# Mutations in a nanobody against a DUF5659 domain-containing protein

The target was a bacterial DUF5659 domain-containing protein.

Target sequence: MEQNNLWRCKDLYLAAFVYSQGKELTKVEREGKTCWFVFANPNALCEELQAAYWANRGQTPPKVFADAIRSLKDLIFAQA

Starting nanobody binder, numbered sequentially along the chain: EVQLVESGGGLVQAGGSLRLSCVASGIISENKAMAWYRQPPGNERDWVATILRTLIQYADSVKGRFTVSRDNAKNTLYLQMNSLEPEDTATYYCWDYRNKIWGQGTLVTVSS

Modelled complex:
Amino acid sequence: MEQNNLWRCKDLYLAAFVYSQGKELTKVEREGKTCWFVFANPNALCEELQAAYWANRGQTPPKVFADAIRSLKDLIFAQA
Amino acid sequence: EVQLVESGGGLVQAGGSLRLSCVASGIISENKAMAWYRQPPGNERDWVATILRTLIQYADSVKGRFTVSRDNAKNTLYLQMNSLEPEDTATYYCWDYRNKIWGQGTLVTVSS
Repeated sequence: MEQNNLWRCKDLYLAAFVYSQGKELTKVEREGKTCWFVFANPNALCEELQAAYWANRGQTPPKVFADAIRSLKDLIFAQA
Repeated sequence: EVQLVESGGGLVQAGGSLRLSCVASGIISENKAMAWYRQPPGNERDWVATILRTLIQYADSVKGRFTVSRDNAKNTLYLQMNSLEPEDTATYYCWDYRNKIWGQGTLVTVSS
């Protein structure tokens, strides 16, 4: 069964890495105090990025990564 | 110095439409979150919508009636408001989360 080709994570820095790779953020889901970042995931590319990230083999320009972190933080604090 | 100027408010009958604009004096990057808020008379500011890249989130009270868009070439954020109700009466503000700056606001009055 195909699962809508979505991948989600709650780790801000992993999400920022995936975002910095140009992956499409399709929504933010909130479960209590937890924010899930939901990405489009054709061809299971987000799982490959996740594996690289945790293996300390992720590569992205430093400023792009820093800006991604900032943008996702701004997004999750958008609701007052 | 980034400044935000809202415009497009006015008096409209219930069921009508308005389009608000928020013009920034600095560059609005698509990778920078921007938002619309509104303040009904005598009440606190309420969140209306947020945009980051192509992701737009709406408050439940406006979903399906309001649409946010961005024109990066003009440094302008828009709020298209359709099917307006008297409860939408408020001063509408745009918000820059990165710089923590509000605009001056534009008043929308929806009469029944």

Every structure and binding outcome described here came from computation rather than experiment.

## K to F at position 32

The first trial modeled K to F at position 32, in the binder's CDR1 loop, and binding appeared essentially unaffected. The lysine had only grazed target S71, and the phenylalanine only grazed target D67 and S71, suggesting a peripheral position. The starting design remained the running best.

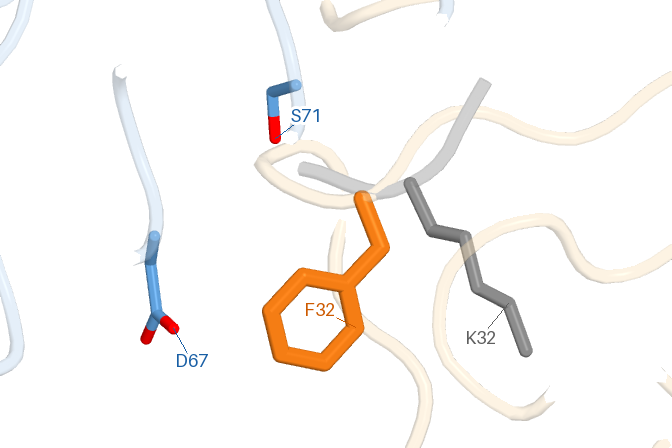
K to F at position 32 beside target D67 and S71, with the old side chain gray, the new one orange and target residues blue. Dashes in these pictures mark polar contacts in a single prediction; only those that persist from model to model count as bonds in the text.

## R to S at position 53 and L to T at position 55

In CDR2, R to S at position 53 with L to T at position 55 was a predicted setback. Binder R53 had packed against and hydrogen-bonded to target Y19, while binder L55 lay against target L25, K27 and L75. The variant could not be placed reliably, perhaps because the smaller polar side chains covered less surface.

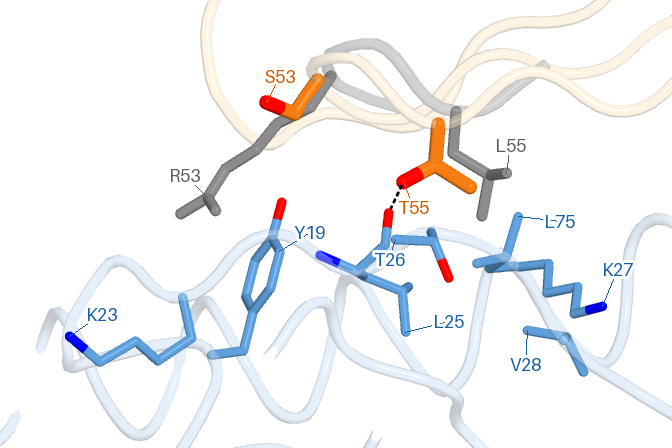
R to S at position 53 and L to T at position 55, with target Y19, L25, K27 and L75.

## L to I at position 52

With L to I at position 52, predicted recognition of the target was poorer than in the running best. This CDR2 leucine had rested on target S71 and L75, and the variant had no dependable pose. Isoleucine is similarly hydrophobic but branches nearer the backbone, so shape probably mattered.

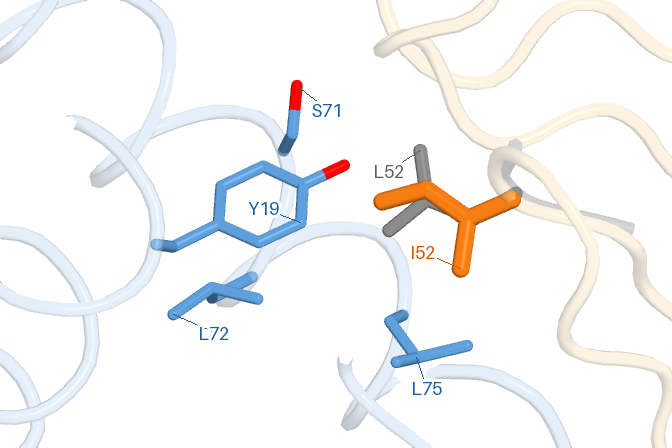
L to I at position 52, with target Y19, S71, L72 and L75.

## R to T at position 53

The binder bearing R to T at position 53 was predicted to bind less well than the running best. Its placement was uncertain, but threonine was probably too short to reproduce arginine's packing and hydrogen bond with target Y19.

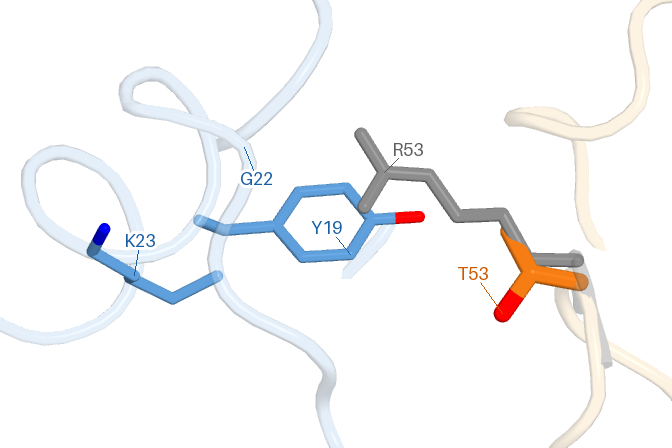
R to T at position 53, with target Y19, G22 and K23.

## Q to E at position 57 and Y to S at position 97

Modeled together, Q to E at position 57 and Y to S at position 97 appeared to enhance binding. In CDR2, the glutamine had only brushed target V28 and L75, whereas glutamate packed against target K27 and hydrogen-bonded to the backbone of target V28.

In CDR3, the tyrosine had lain against target D74 and A78, bonding to the latter's backbone. Serine instead bonded to the backbone of target D74 and touched target F77 and A78. Neither mutation could be credited alone, and both entered the running best.

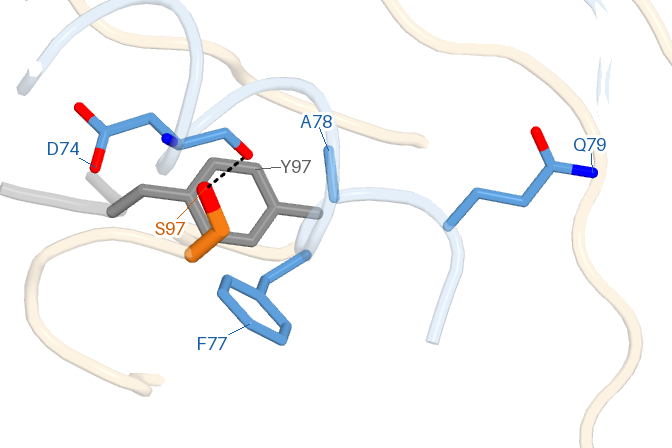
Y to S at position 97, with target D74, F77, A78 and Q79.

## L to N at position 52 and E to V at position 57

L to N at position 52 with E to V at position 57 amounted to a large predicted setback. No reliable pose emerged. Asparagine put a polar amide where leucine had met target S71 and L75, and valine's side chain could not hydrogen-bond to target V28. Either loss might have contributed.

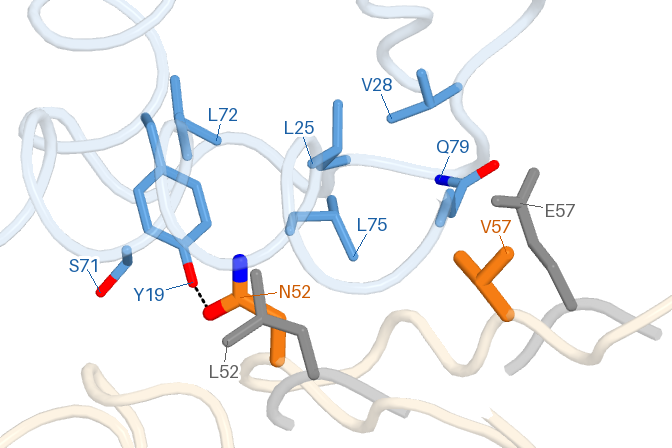
L to N at position 52 and E to V at position 57, with target V28, S71 and L75.

## L to T at position 52 and L to F at position 55

In the variant with L to T at position 52 and L to F at position 55, computed recognition was far poorer than in the running best. Both leucines had touched target L75, with binder L55 also covering target L25 to K27. Shrinking one and enlarging the other may have spoiled this fit, although the pose was too uncertain to tell.

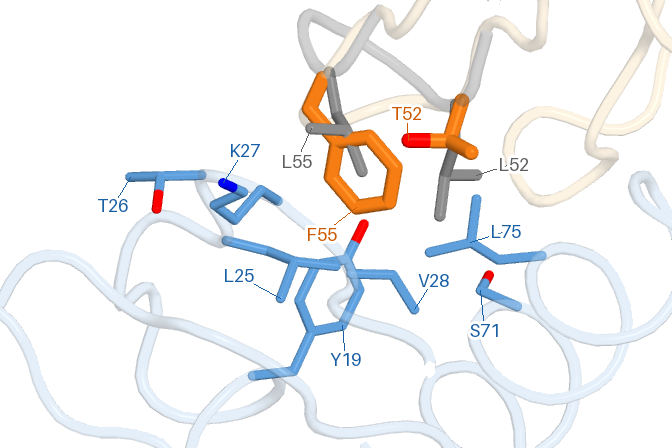
L to T at position 52 and L to F at position 55, laid onto the earlier design's pose, with target L25, K27, S71 and L75.

## S to P at position 97

The binder carrying S to P at position 97 was predicted to bind better than the running best, which it replaced. Serine's hydrogen bond to the backbone of target D74 gave way to proline's packing against target D74 and A78. The compact nonpolar ring may have suited this helix surface or steadied CDR3.

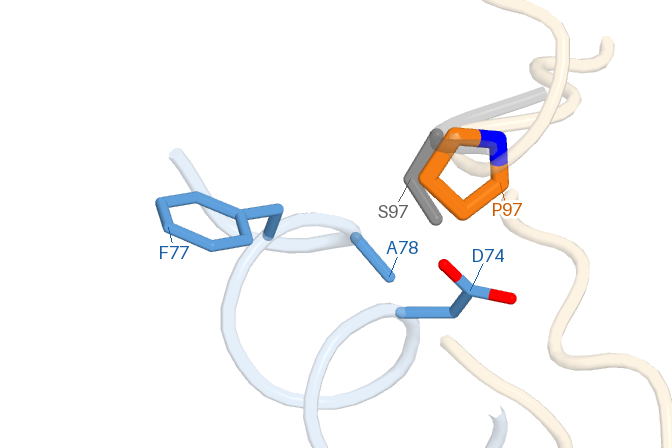
S to P at position 97, with target D74, F77 and A78.

## P to N at position 97

When P to N at position 97 was modeled, it appeared to impair binding. Asparagine touched and hydrogen-bonded to target D74 but lost proline's packing against target A78, which binder W95 also ceased to cover. Binder N31 and R53 lost hydrogen bonds as well, and the new polar contact apparently did not compensate.

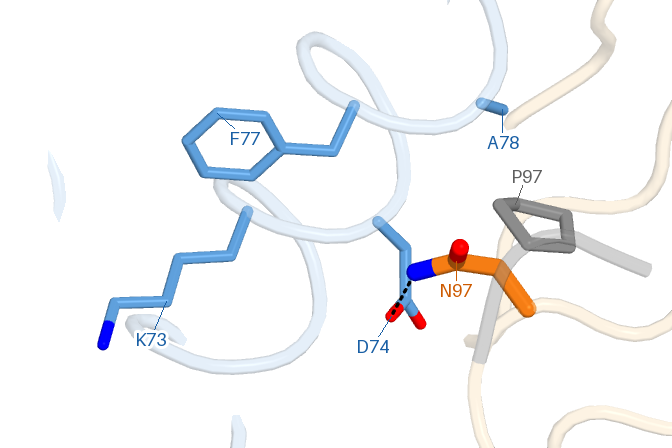
P to N at position 97, with target K73, D74, F77 and A78.

## A to F at position 33 and R to P at position 53

The prediction for A to F at position 33 with R to P at position 53 was a large setback. The CDR1 alanine had sat against target D74, and the arginine had reached target Y19 and the backbone of target K23. Without a trustworthy pose, crowding by phenylalanine and loss of arginine's contacts both remained plausible causes.

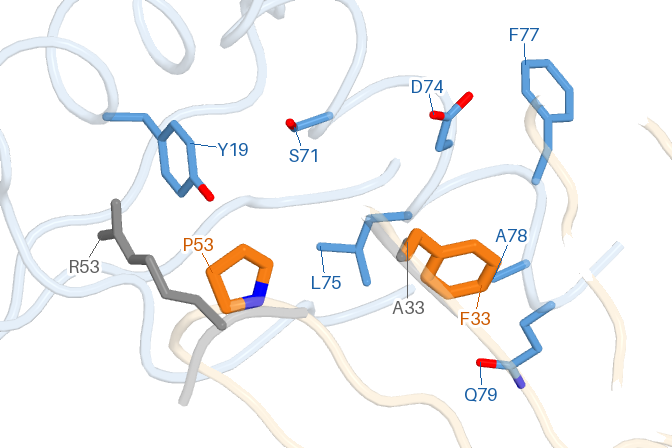
A to F at position 33 and R to P at position 53, laid onto the earlier design's pose, with target Y19, D74 and L75.

## L to I at position 55

With L to I at position 55, modeled recognition fell below that of the running best. Isoleucine retained packing against target L25 and T26 but not against target K27 and L75, and binder R53 lost its bond to target K23. Leucine's shape seemed to span this patch better.

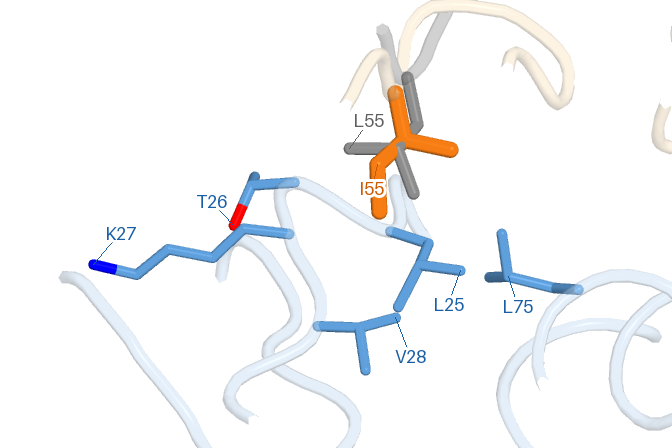
L to I at position 55, with target L25, T26, K27 and L75.

## A to S at position 35

The binder bearing A to S at position 35 was expected to bind about as well as the running best. This CDR1 alanine had scarcely reached target A78, whereas serine hydrogen-bonded to its backbone. The bond may only have repaid the cost of removing water from the hydroxyl, and the mutation was not kept.

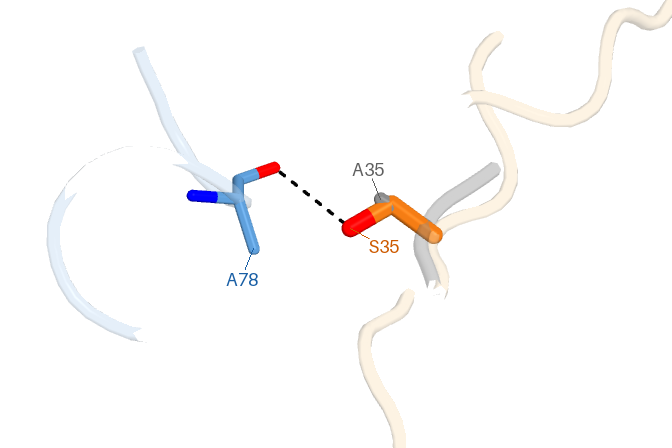
A to S at position 35, with target A78.

## E to G at position 57

This trial modeled E to G at position 57, which appeared to weaken binding. Glutamate's hydrogen bond to the backbone of target V28 disappeared, and glycine made no consistent contact in its place. Binder R53 also lost its bond to target K23, possibly reflecting a looser CDR2.

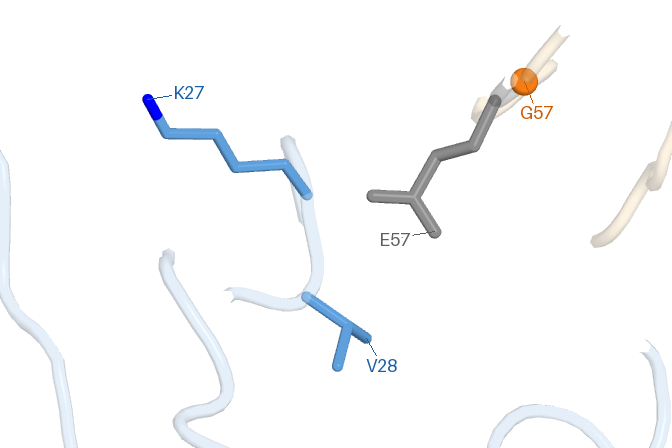
E to G at position 57, with target K27 and V28.

## L to G at position 55

L to G at position 55 was a large computed setback. The variant could not be positioned with confidence, probably because glycine offered nothing to replace leucine's packing across target L25, T26, K27 and L75.

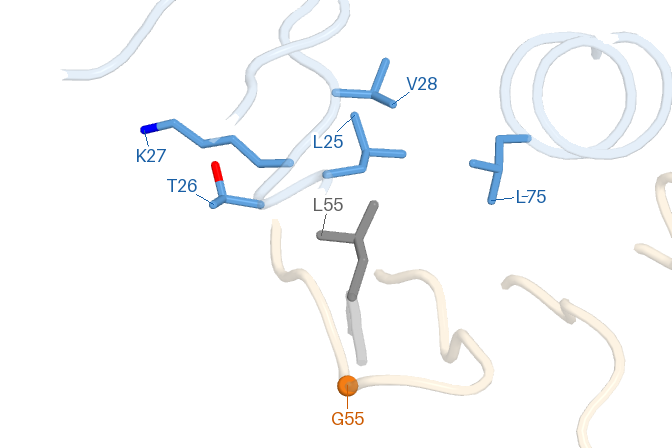
L to G at position 55, with target L25, T26, K27 and L75.

## L to A at position 52 and R to V at position 53

In the variant with L to A at position 52 and R to V at position 53, predicted recognition was poorer than in the running best. Leucine had packed against target Y19, S71 and L75, but alanine merely grazed the last of these. Valine did not maintain arginine's contacts with target Y19 and K23. New hydrogen bonds from binder T54 and W95 apparently failed to offset the losses.

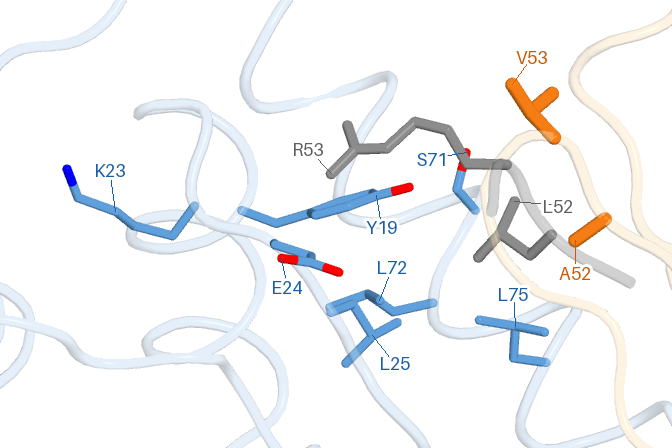
L to A at position 52 and R to V at position 53, with target Y19, K23, S71 and L75.

## T to D at position 50

The binder bearing T to D at position 50 was predicted to bind better than the running best, and the mutation was kept. In CDR2, aspartate preserved threonine's packing against target A78 and added a hydrogen bond to target Q79, whose amide can donate to a carboxylate.

Binder A35 also came to rest on target A78, and binder W95 bonded to the backbone of target F77. These gains seemed to outweigh contacts lost elsewhere with target Y19, K23 and L75.

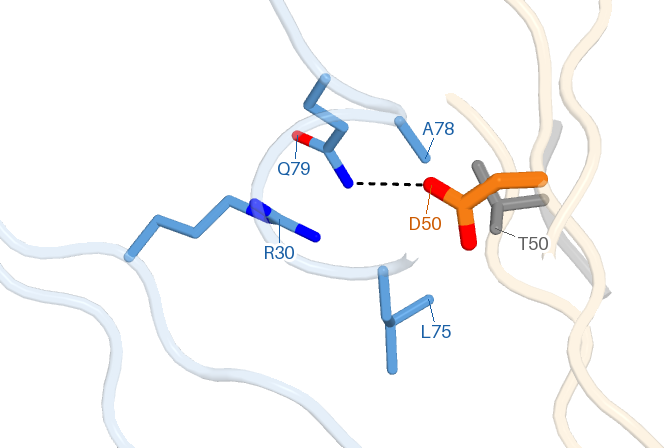
T to D at position 50, with target R30, L75, A78 and Q79.

## P to V at position 97

Modeling P to V at position 97 left binding apparently little changed, and proline was retained. Valine kept the packing against target D74 and A78, though not target F77, while other binder residues gained contacts with target Y19 and lost some along the helix. Compact nonpolar shape may therefore have mattered more than proline's rigidity.

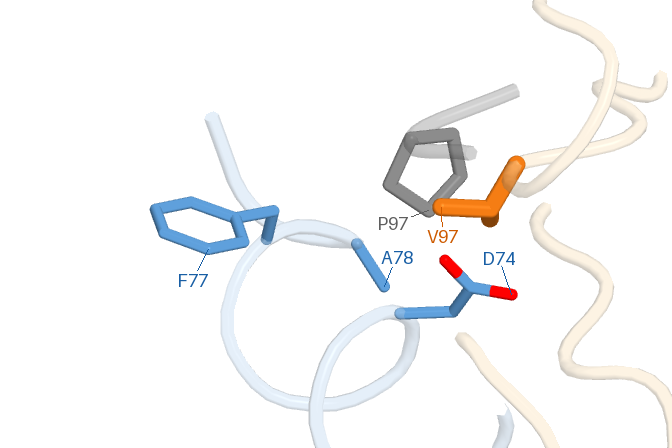
P to V at position 97, with target D74, F77 and A78.

## The resulting design and the target's preferences

The overall best design was: EVQLVESGGGLVQAGGSLRLSCVASGIISENKAMAWYRQPPGNERDWVADILRTLIEYADSVKGRFTVSRDNAKNTLYLQMNSLEPEDTATYYCWDPRNKIWGQGTLVTVSS

Relative to the start, it carried T to D at position 50, Q to E at position 57 and Y to P at position 97. Its predicted binding was far better, with moderate confidence in the modeled interface.

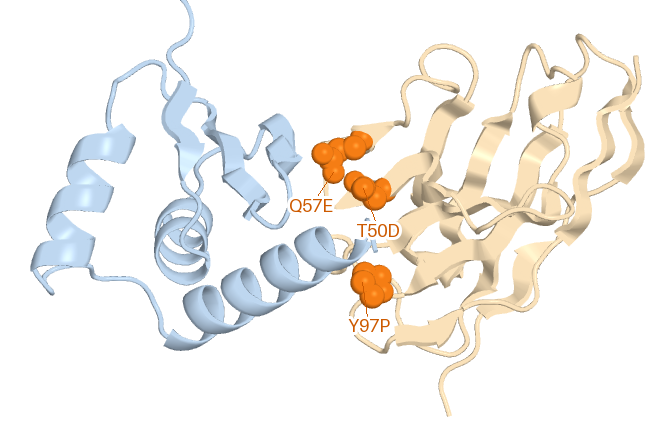
The whole final complex, with the target pale blue, the binder pale orange and side chains that differ from the start as orange spheres.

The predictions favored leucine at binder position 52, against target S71 and L75, and at position 55, against target L25 to K27. They also favored arginine at position 53, reaching target Y19. Every variant altering these residues fared worse, even when isoleucine replaced a leucine.

Near target D74 and A78, they favored a compact nonpolar residue, proline or valine, at binder position 97. Aspartate suited position 50, beside target Q79. Glutamate suited position 57, where it finally formed a salt bridge with target R30, although its advantage over glutamine was never isolated. Binder N31, Y37, W47, W95 and R98, the last salt-bridged to target D74, also lined the interface but went untested.

Binder positions 32 and 35 tolerated the mutations tried without benefit. The predictions argued against shortening or reshaping the side chains at positions 52, 53 and 55, against glycine at position 57, and against asparagine at position 97, which traded packing for a hydrogen bond.